Client: The target is a response regulator from the Telluria group, possibly just one domain of it.

Target sequence: METKSPWIAVVDDDAAICRALVRLLRSAGLSARAFPGGAAFLQAISEQHPCCVILDVHMPELTGLDVQARLATLAPEMGVILISGHPKPQEQFRALHQLPLAYLQKPVNDQLLLDAIAQVYPQGLLS

Starting minibinder: MKKLIRKVERLIKEYLETIEDYIELSNNPHSKESLRNNSVLYGAAIRRYERLIRKAIIELKKAQ

A model of the two together, with the target as the first chain:
Amino acid sequence: METKSPWIAVVDDDAAICRALVRLLRSAGLSARAFPGGAAFLQAISEQHPCCVILDVHMPELTGLDVQARLATLAPEMGVILISGHPKPQEQFRALHQLPLAYLQKPVNDQLLLDAIAQVYPQGLLS
Amino acid sequence: MKKLIRKVERLIKEYLETIEDYIELSNNPHSKESLRNNSVLYGAAIRRYERLIRKAIIELKKAQ
Repeated sequence: METKSPWIAVVDDDAAICRALVRLLRSAGLSARAFPGGAAFLQAISEQHPCCVILDVHMPELTGLDVQARLATLAPEMGVILISGHPKPQEQFRALHQLPLAYLQKPVNDQLLLDAIAQVYPQGLLS
Repeated sequence: MKKLIRKVERLIKEYLETIEDYIELSNNPHSKESLRNNSVLYGAAIRRYERLIRKAIIELKKAQ
């Protein structure tokens, strides 16, 4: 059953990074689905929650921070990993409701990403 | 033996698909920054598949 099998969401309006991330995650033995934006992702999770979402900060309409704030109410148990083209911001994220598992700068380091996922994924999946 | 052969076949298929996606990106980049960021991810995935395939082939040889 899909509700028993953990999966990871990838949310980025750049289709190229979505495809690359999904390939990386699959190479690590992980199940992954990509979404082209925050709205599509939030709509999809009404049926089934991923254990973790990899979330681009800078998206049109709903930013990654906007999505994370909504997840604090809709699915507080879901792990959030933020990715950004900028170094860790000079300003802190505005009073995040929940801290992300990680904030990763592009180009995304595969080991740092997989380590962050391991915080919420069952043991043995990231070998 | 059949299980190991199917594993190798799946890994090679996924490996080749990953290379195809990388080649497509390289031929049709959206931007220089996007190409650089995604090349790092594709490189990582390709290296992981190479390691997995190498291990699976060694296991297959030992089963013969």

Consultant: All the structures and binding outcomes here come from computation, and none is a measurement.

Client: In the first round, would V40M hurt the binder's grip on the target?

Consultant: No, binding is predicted to hold about steady. V40, on the binder's second helix, rests against P107 in a target loop. Methionine is longer but also nonpolar, and it keeps that contact without finding another. The starting design remains the running best.

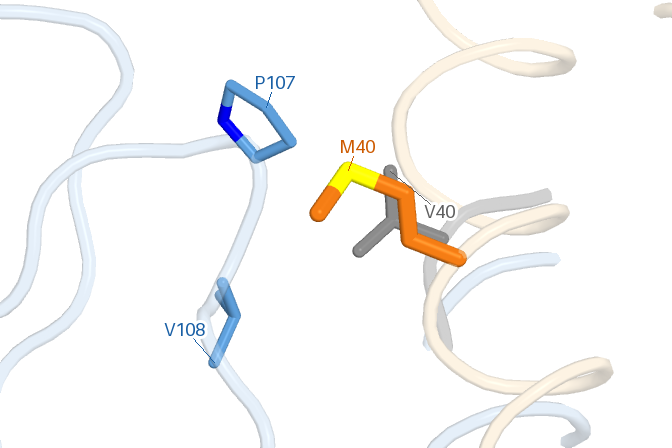
V40M is shown near target P107 and V108, with the old side chain gray, the new one orange and target residues blue. Dashes in these pictures mark polar contacts in a single prediction; a bond that most other predictions lack is treated as absent in the text.

Client: Would you expect R48A to loosen the hold?

Consultant: Yes, it loosens in the prediction. R48, further along the same helix, lies against S27 and A28 on a target helix. Alanine only grazes S27, so it is probably too short to cover this patch. Arginine stays.

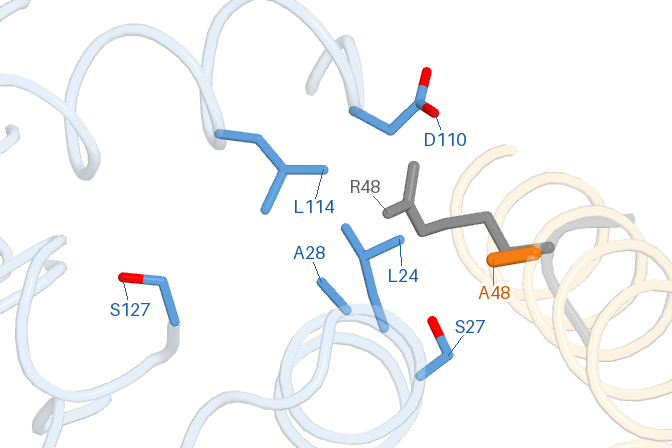
R48A is shown with target residues including S27, A28 and D110.

Client: Estimate whether V40Y improves, impairs or maintains binding.

Consultant: It likely impairs it, going by the prediction. Tyrosine keeps target P107, adds contact with V108 and hydrogen-bonds to its backbone, while binder D21 gains a salt bridge to target R19. But binder N37 loses target K106 and P107, and binder N38 loses target A20. The ring may win its contacts by displacing its neighbours, so valine stays.

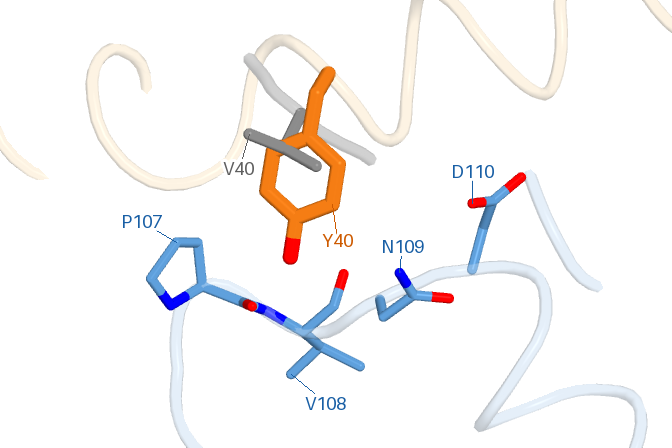
V40Y is shown beside target P107, V108, N109 and D110.

Client: Is A44F affinity-enhancing, affinity-reducing or affinity-neutral?

Consultant: It is predicted to be affinity-reducing. A44, on the second helix, sits against target D110. Phenylalanine touches N109 as well, but a large greasy ring is a poor partner for these polar residues and may shield the aspartate from water. Alanine is kept.

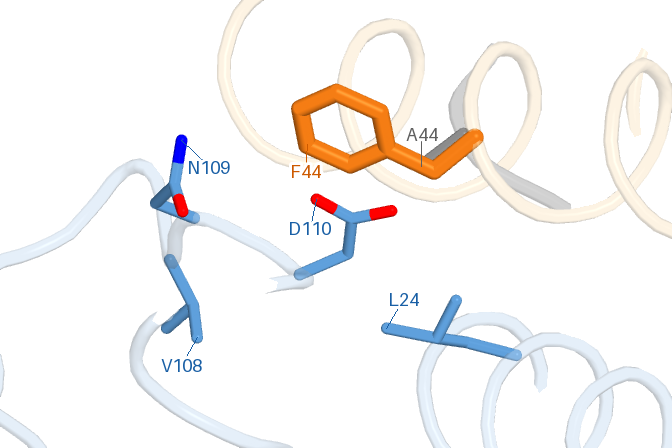
A44F is shown with target L24, V108, N109 and D110.

Client: Explain what R48H does to binding.

Consultant: It leaves predicted binding about unchanged. Histidine keeps arginine's contact with target S27, gives up A28 and forms a hydrogen bond to D110. That exchange plausibly supplies what alanine could not, but the running best stays as it is.

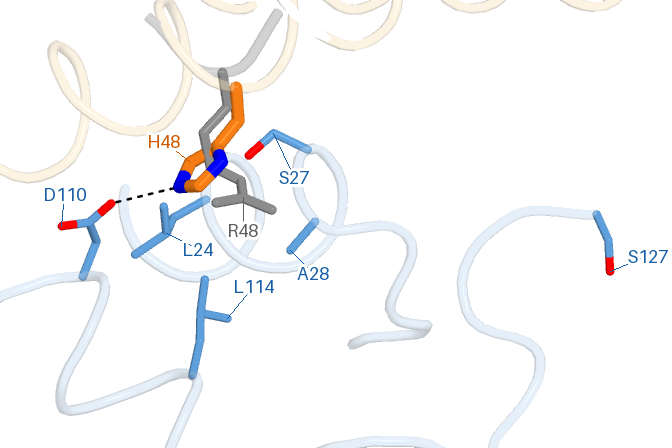
R48H is shown with target residues including S27, A28 and D110.

Client: Does binding rise after N37L?

Consultant: Yes, it is predicted to rise. Both asparagine and leucine at this second-helix position lie against K106 and P107 in the target loop. The proline ring and the lysine's hydrocarbon stem probably suit leucine better than a polar amide. Elsewhere, binder L41 picks up target D110, while binder V40 and A45 lose target P107 and L24, respectively. N37L becomes the running best, and the next mutation is made on it.

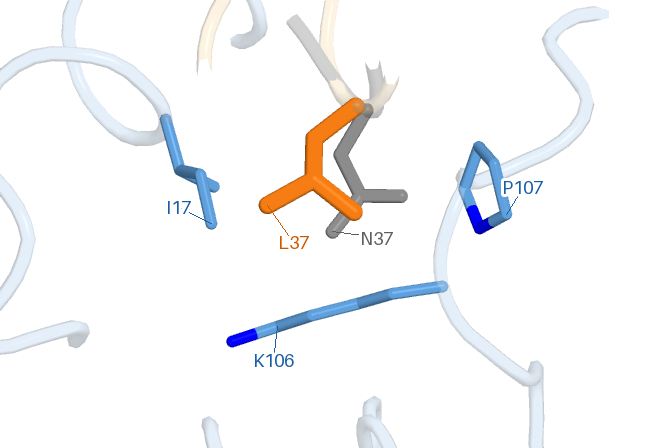
N37L is shown beside target I17, K106 and P107.

Client: Would L41F hurt the grip?

Consultant: Yes, it is predicted to weaken binding greatly. L41, in the middle of the binding helix, meets target A20, L21, V108 and D110, a mostly hydrophobic site. Phenylalanine swaps D110 for L24, and binder L37 and S34 gain contacts too. Those changes don't explain so large a loss, though the rigid ring may be the wrong size or shape. Leucine stays.

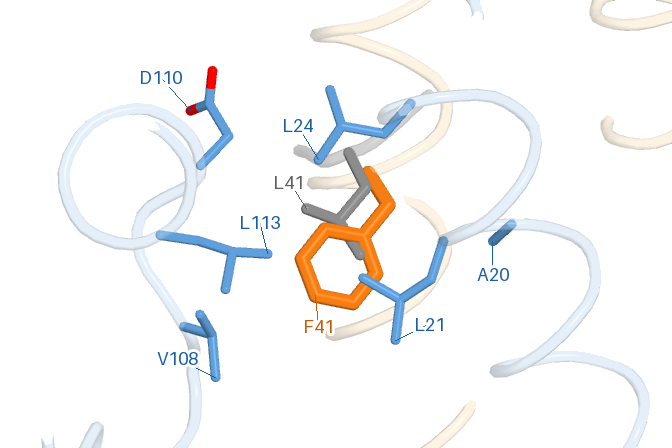
L41F is shown among target A20, L21, L24, V108, D110 and L113.

Client: Would you expect V40T to loosen the hold?

Consultant: No, the predicted hold is essentially unchanged. In the running best, V40 only brushes target V108 and D110, and threonine only brushes D110. With so little contact, a polar residue of similar size seems to cost little. It is not carried forward.

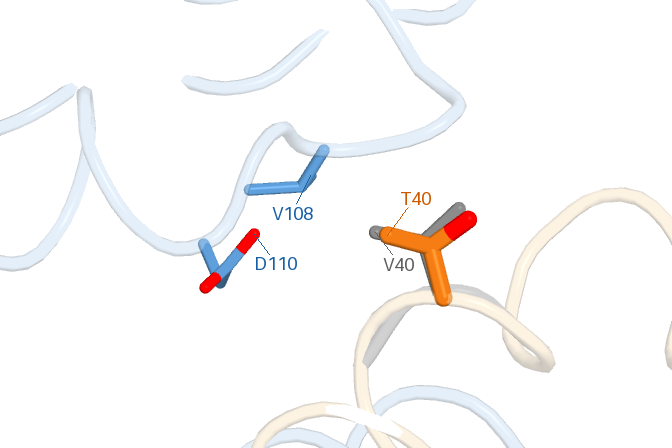
V40T is shown near target V108 and D110.

Client: What is your estimate for N38R?

Consultant: It likely impairs binding, the prediction says. N38, on the second helix, fits against I17 and A20 of a target helix, whereas arginine merely skims them and A16. On the binder's first helix, D21 and E24 gain salt bridges to target R19, and L25 reaches target A16. However, binder L41 loses target V108 and D110. A long, charged side chain probably fits this nonpolar spot badly and shifts the binder, so it is dropped.

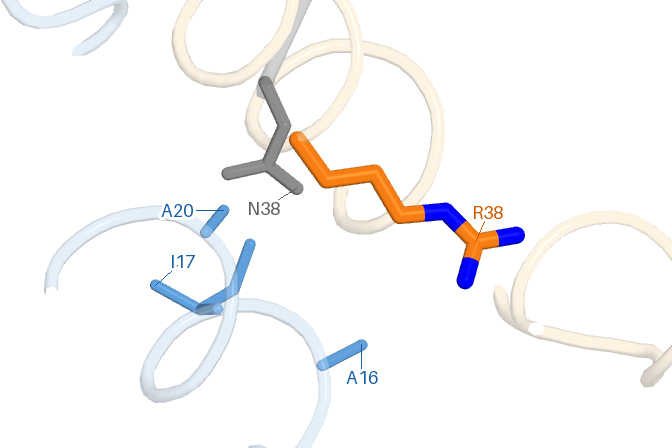
N38R is shown with target A16, I17 and A20.

Client: How would you categorise Y49W?

Consultant: As affinity-reducing, in the prediction. Y49, on the second helix, lies against target S27 and hydrogen-bonds to its backbone. Tryptophan touches R26 and S27 but bonds to the backbone of target R23 instead. Some contacts appear elsewhere, including a salt bridge from binder E14 to R23, yet binder N38, L41 and Y42 lose target A20, D110 and R23, respectively. The bigger ring may unsettle the helix, and tyrosine stays.

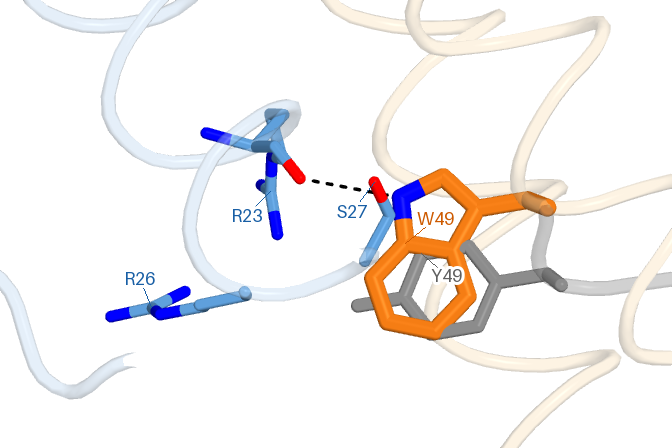
Y49W is shown beside target R23, R26 and S27.

Client: What does Y49N do to binding?

Consultant: It impairs predicted binding. Asparagine still touches target S27 but makes no bond to its backbone. Binder E14 gains contacts with target R23 and R26, and binder N38 with target A16, while binder L41 loses target D110. Both replacements give up the S27 hydrogen bond, which suggests that tyrosine's reach and hydroxyl matter. It stays again.

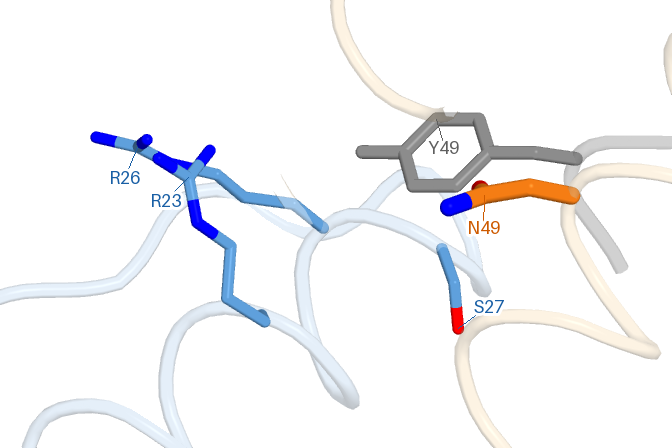
Y49N is shown with target R23, R26 and S27.

Client: Does binding rise after L41I?

Consultant: No, it is predicted to stay about flat. Isoleucine keeps target A20, L21 and V108 and trades D110 for L24, while binder E24 gains a salt bridge to target R19. Phenylalanine touched the same residues and fared far worse, so the site probably wants an aliphatic side chain of about leucine's size. The running best keeps L41.

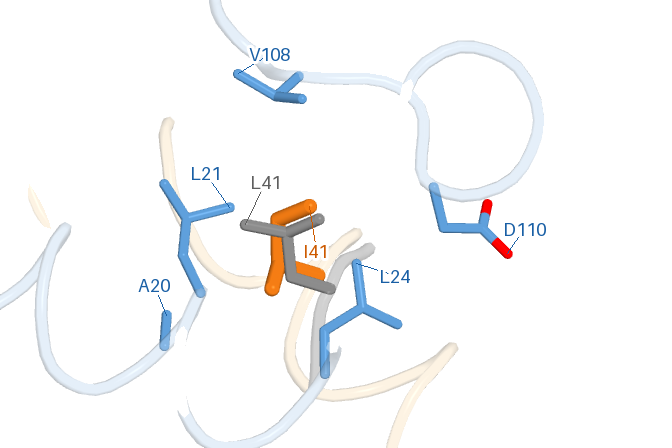
L41I is shown among target A20, L21, L24, V108 and D110.

Client: Would A44E hurt the grip?

Consultant: Yes, it is expected to weaken binding. Glutamate touches target D110 as alanine did, but now negative charges sit close together. Their repulsion likely outweighs a new salt bridge from binder E24 to target R19. Since phenylalanine also lost ground, a small neutral residue seems to suit this position, and alanine stays.

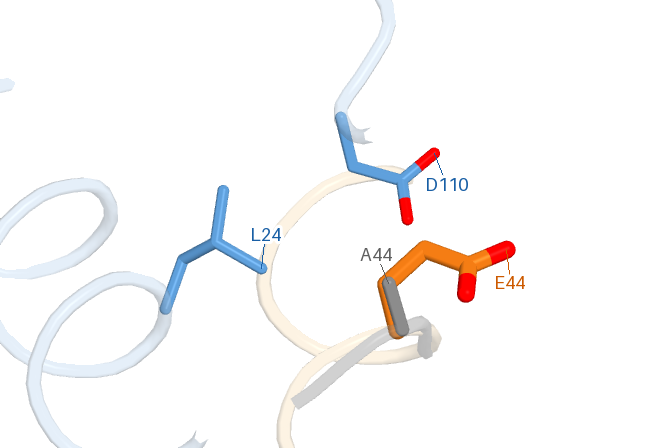
A44E is shown near target L24 and D110.

Client: Would you expect G43K to loosen the hold?

Consultant: Yes, it loosens in the prediction. Neither glycine nor lysine at this second-helix position makes lasting contact with the target. Binder D21, V40 and A45 gain target R19, P107 and L24, respectively, while binder L41 loses target D110. These shifts offer no clear reason for the decline. Glycine is kept.

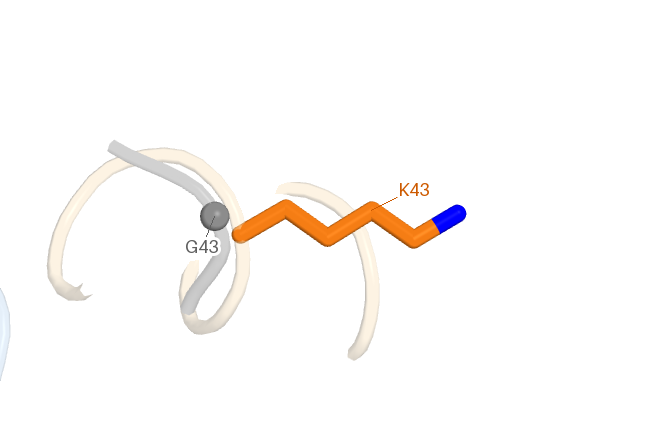
G43K is shown with no target residue near enough to draw.

Client: Estimate whether A45K improves, impairs or maintains binding.

Consultant: It likely impairs it severely, according to the prediction. A45, on the second helix, sits against target R23. The lysine variant has no reliably modelled binding position, so its contacts are unknown. A long, positive side chain could plausibly crowd the target helix and repel that arginine. Alanine stays.

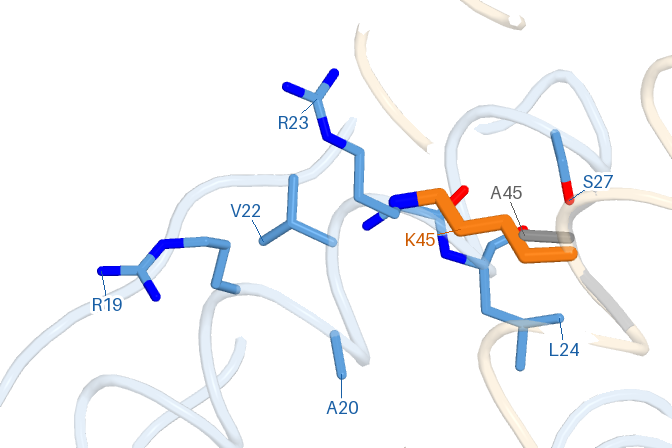
A45K, laid onto the earlier design's pose, is shown with target residues including A20, R23, L24 and S27.

Client: Which category does N38A fall into?

Consultant: Affinity-enhancing, as predicted. Asparagine touched target I17 and A20, whereas alanine touches A16. Binder D21 gains a salt bridge to target R19, binder L25 meets target A16, and binder S34 hydrogen-bonds to target D14, though binder L41 loses target D110. The D21 and L25 contacts also appeared with arginine here, so they cannot be the whole explanation. A small, nonpolar, helix-favoring residue probably sits more comfortably against this surface. N38A joins N37L in the running best.

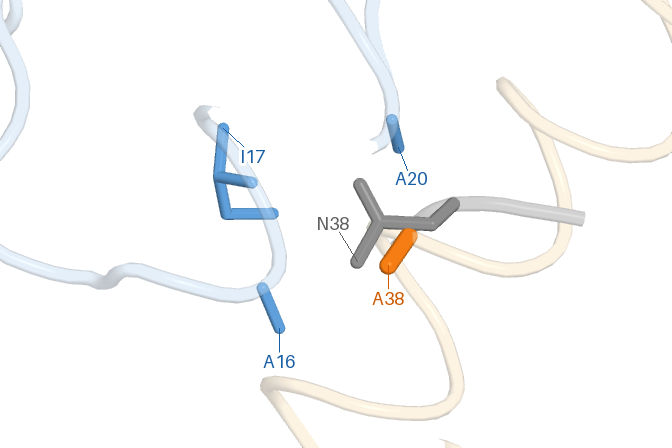
N38A is shown with target A16, I17 and A20.

Client: Explain what K55E does to binding.

Consultant: It leaves computed binding about the same. Position 55 lies toward the end of the second helix, and neither residue makes a persistent contact with the target, which is probably why reversing the charge matters little. Lysine is retained.

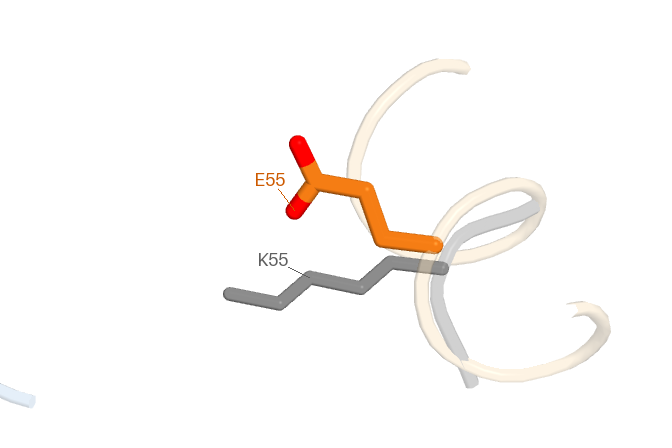
K55E is shown with no target residue within drawing range.

Client: Does binding rise after E50S?

Consultant: No, it stays roughly flat in the prediction. E50 is next to Y49 on the binder, but neither glutamate nor serine holds a contact with the target, so there seems little to gain or lose. The running best is unchanged.

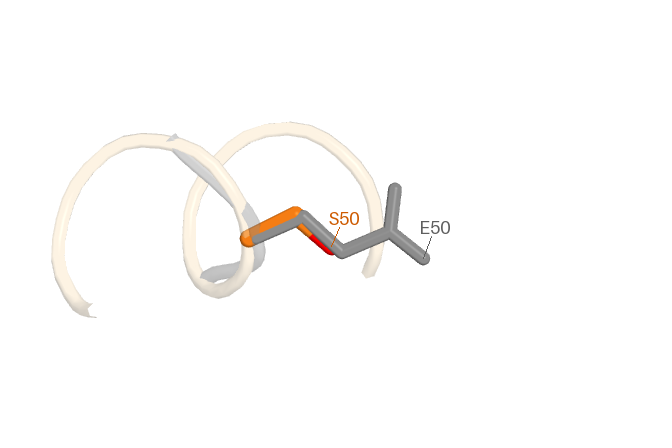
E50S is shown with no target residue close enough to appear.

Client: Which design comes out best overall?

Consultant: N37L+N38A, which is predicted to bind far better than the starting design and has a confidently modelled interface.

Final sequence: MKKLIRKVERLIKEYLETIEDYIELSNNPHSKESLRLASVLYGAAIRRYERLIRKAIIELKKAQ

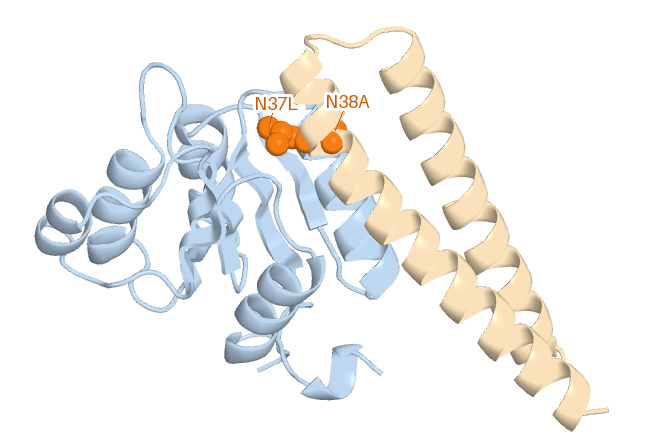
The whole final complex shows the target in pale blue and the binder in pale orange, with the N37L+N38A side chains as orange spheres.

Client: So what does this target want from a binder?

Consultant: The predictions favor a helix with nonpolar side chains along its binding face. That means leucine at binder position 37 against target K106 and P107, and leucine or isoleucine at 41 against target A20, L21 and V108. They favor alanine at 38, 44 and 45, where the helix passes close to target A16, D110 and R23.

Polar contacts surround this core. Binder position 48 does well with arginine or histidine reaching target S27, and 49 with tyrosine bonding to that serine's backbone. In the final model, binder S34 bonds to target D14. On the first helix, E17 pairs with target R23, and D21 with target R19 and R23, although none of those binder positions was varied. Positions 50 and 55 tolerate the changes tried, and 40 accepts methionine or threonine.

The predictions argue most strongly against phenylalanine at 41 and lysine at 45. They also disfavor arginine at 38, tyrosine at 40, lysine at 43, a large ring or negative charge at 44, alanine at 48, and tryptophan or asparagine at 49. On this target, they favor side chains that match the local space and chemistry over ones that merely touch more residues.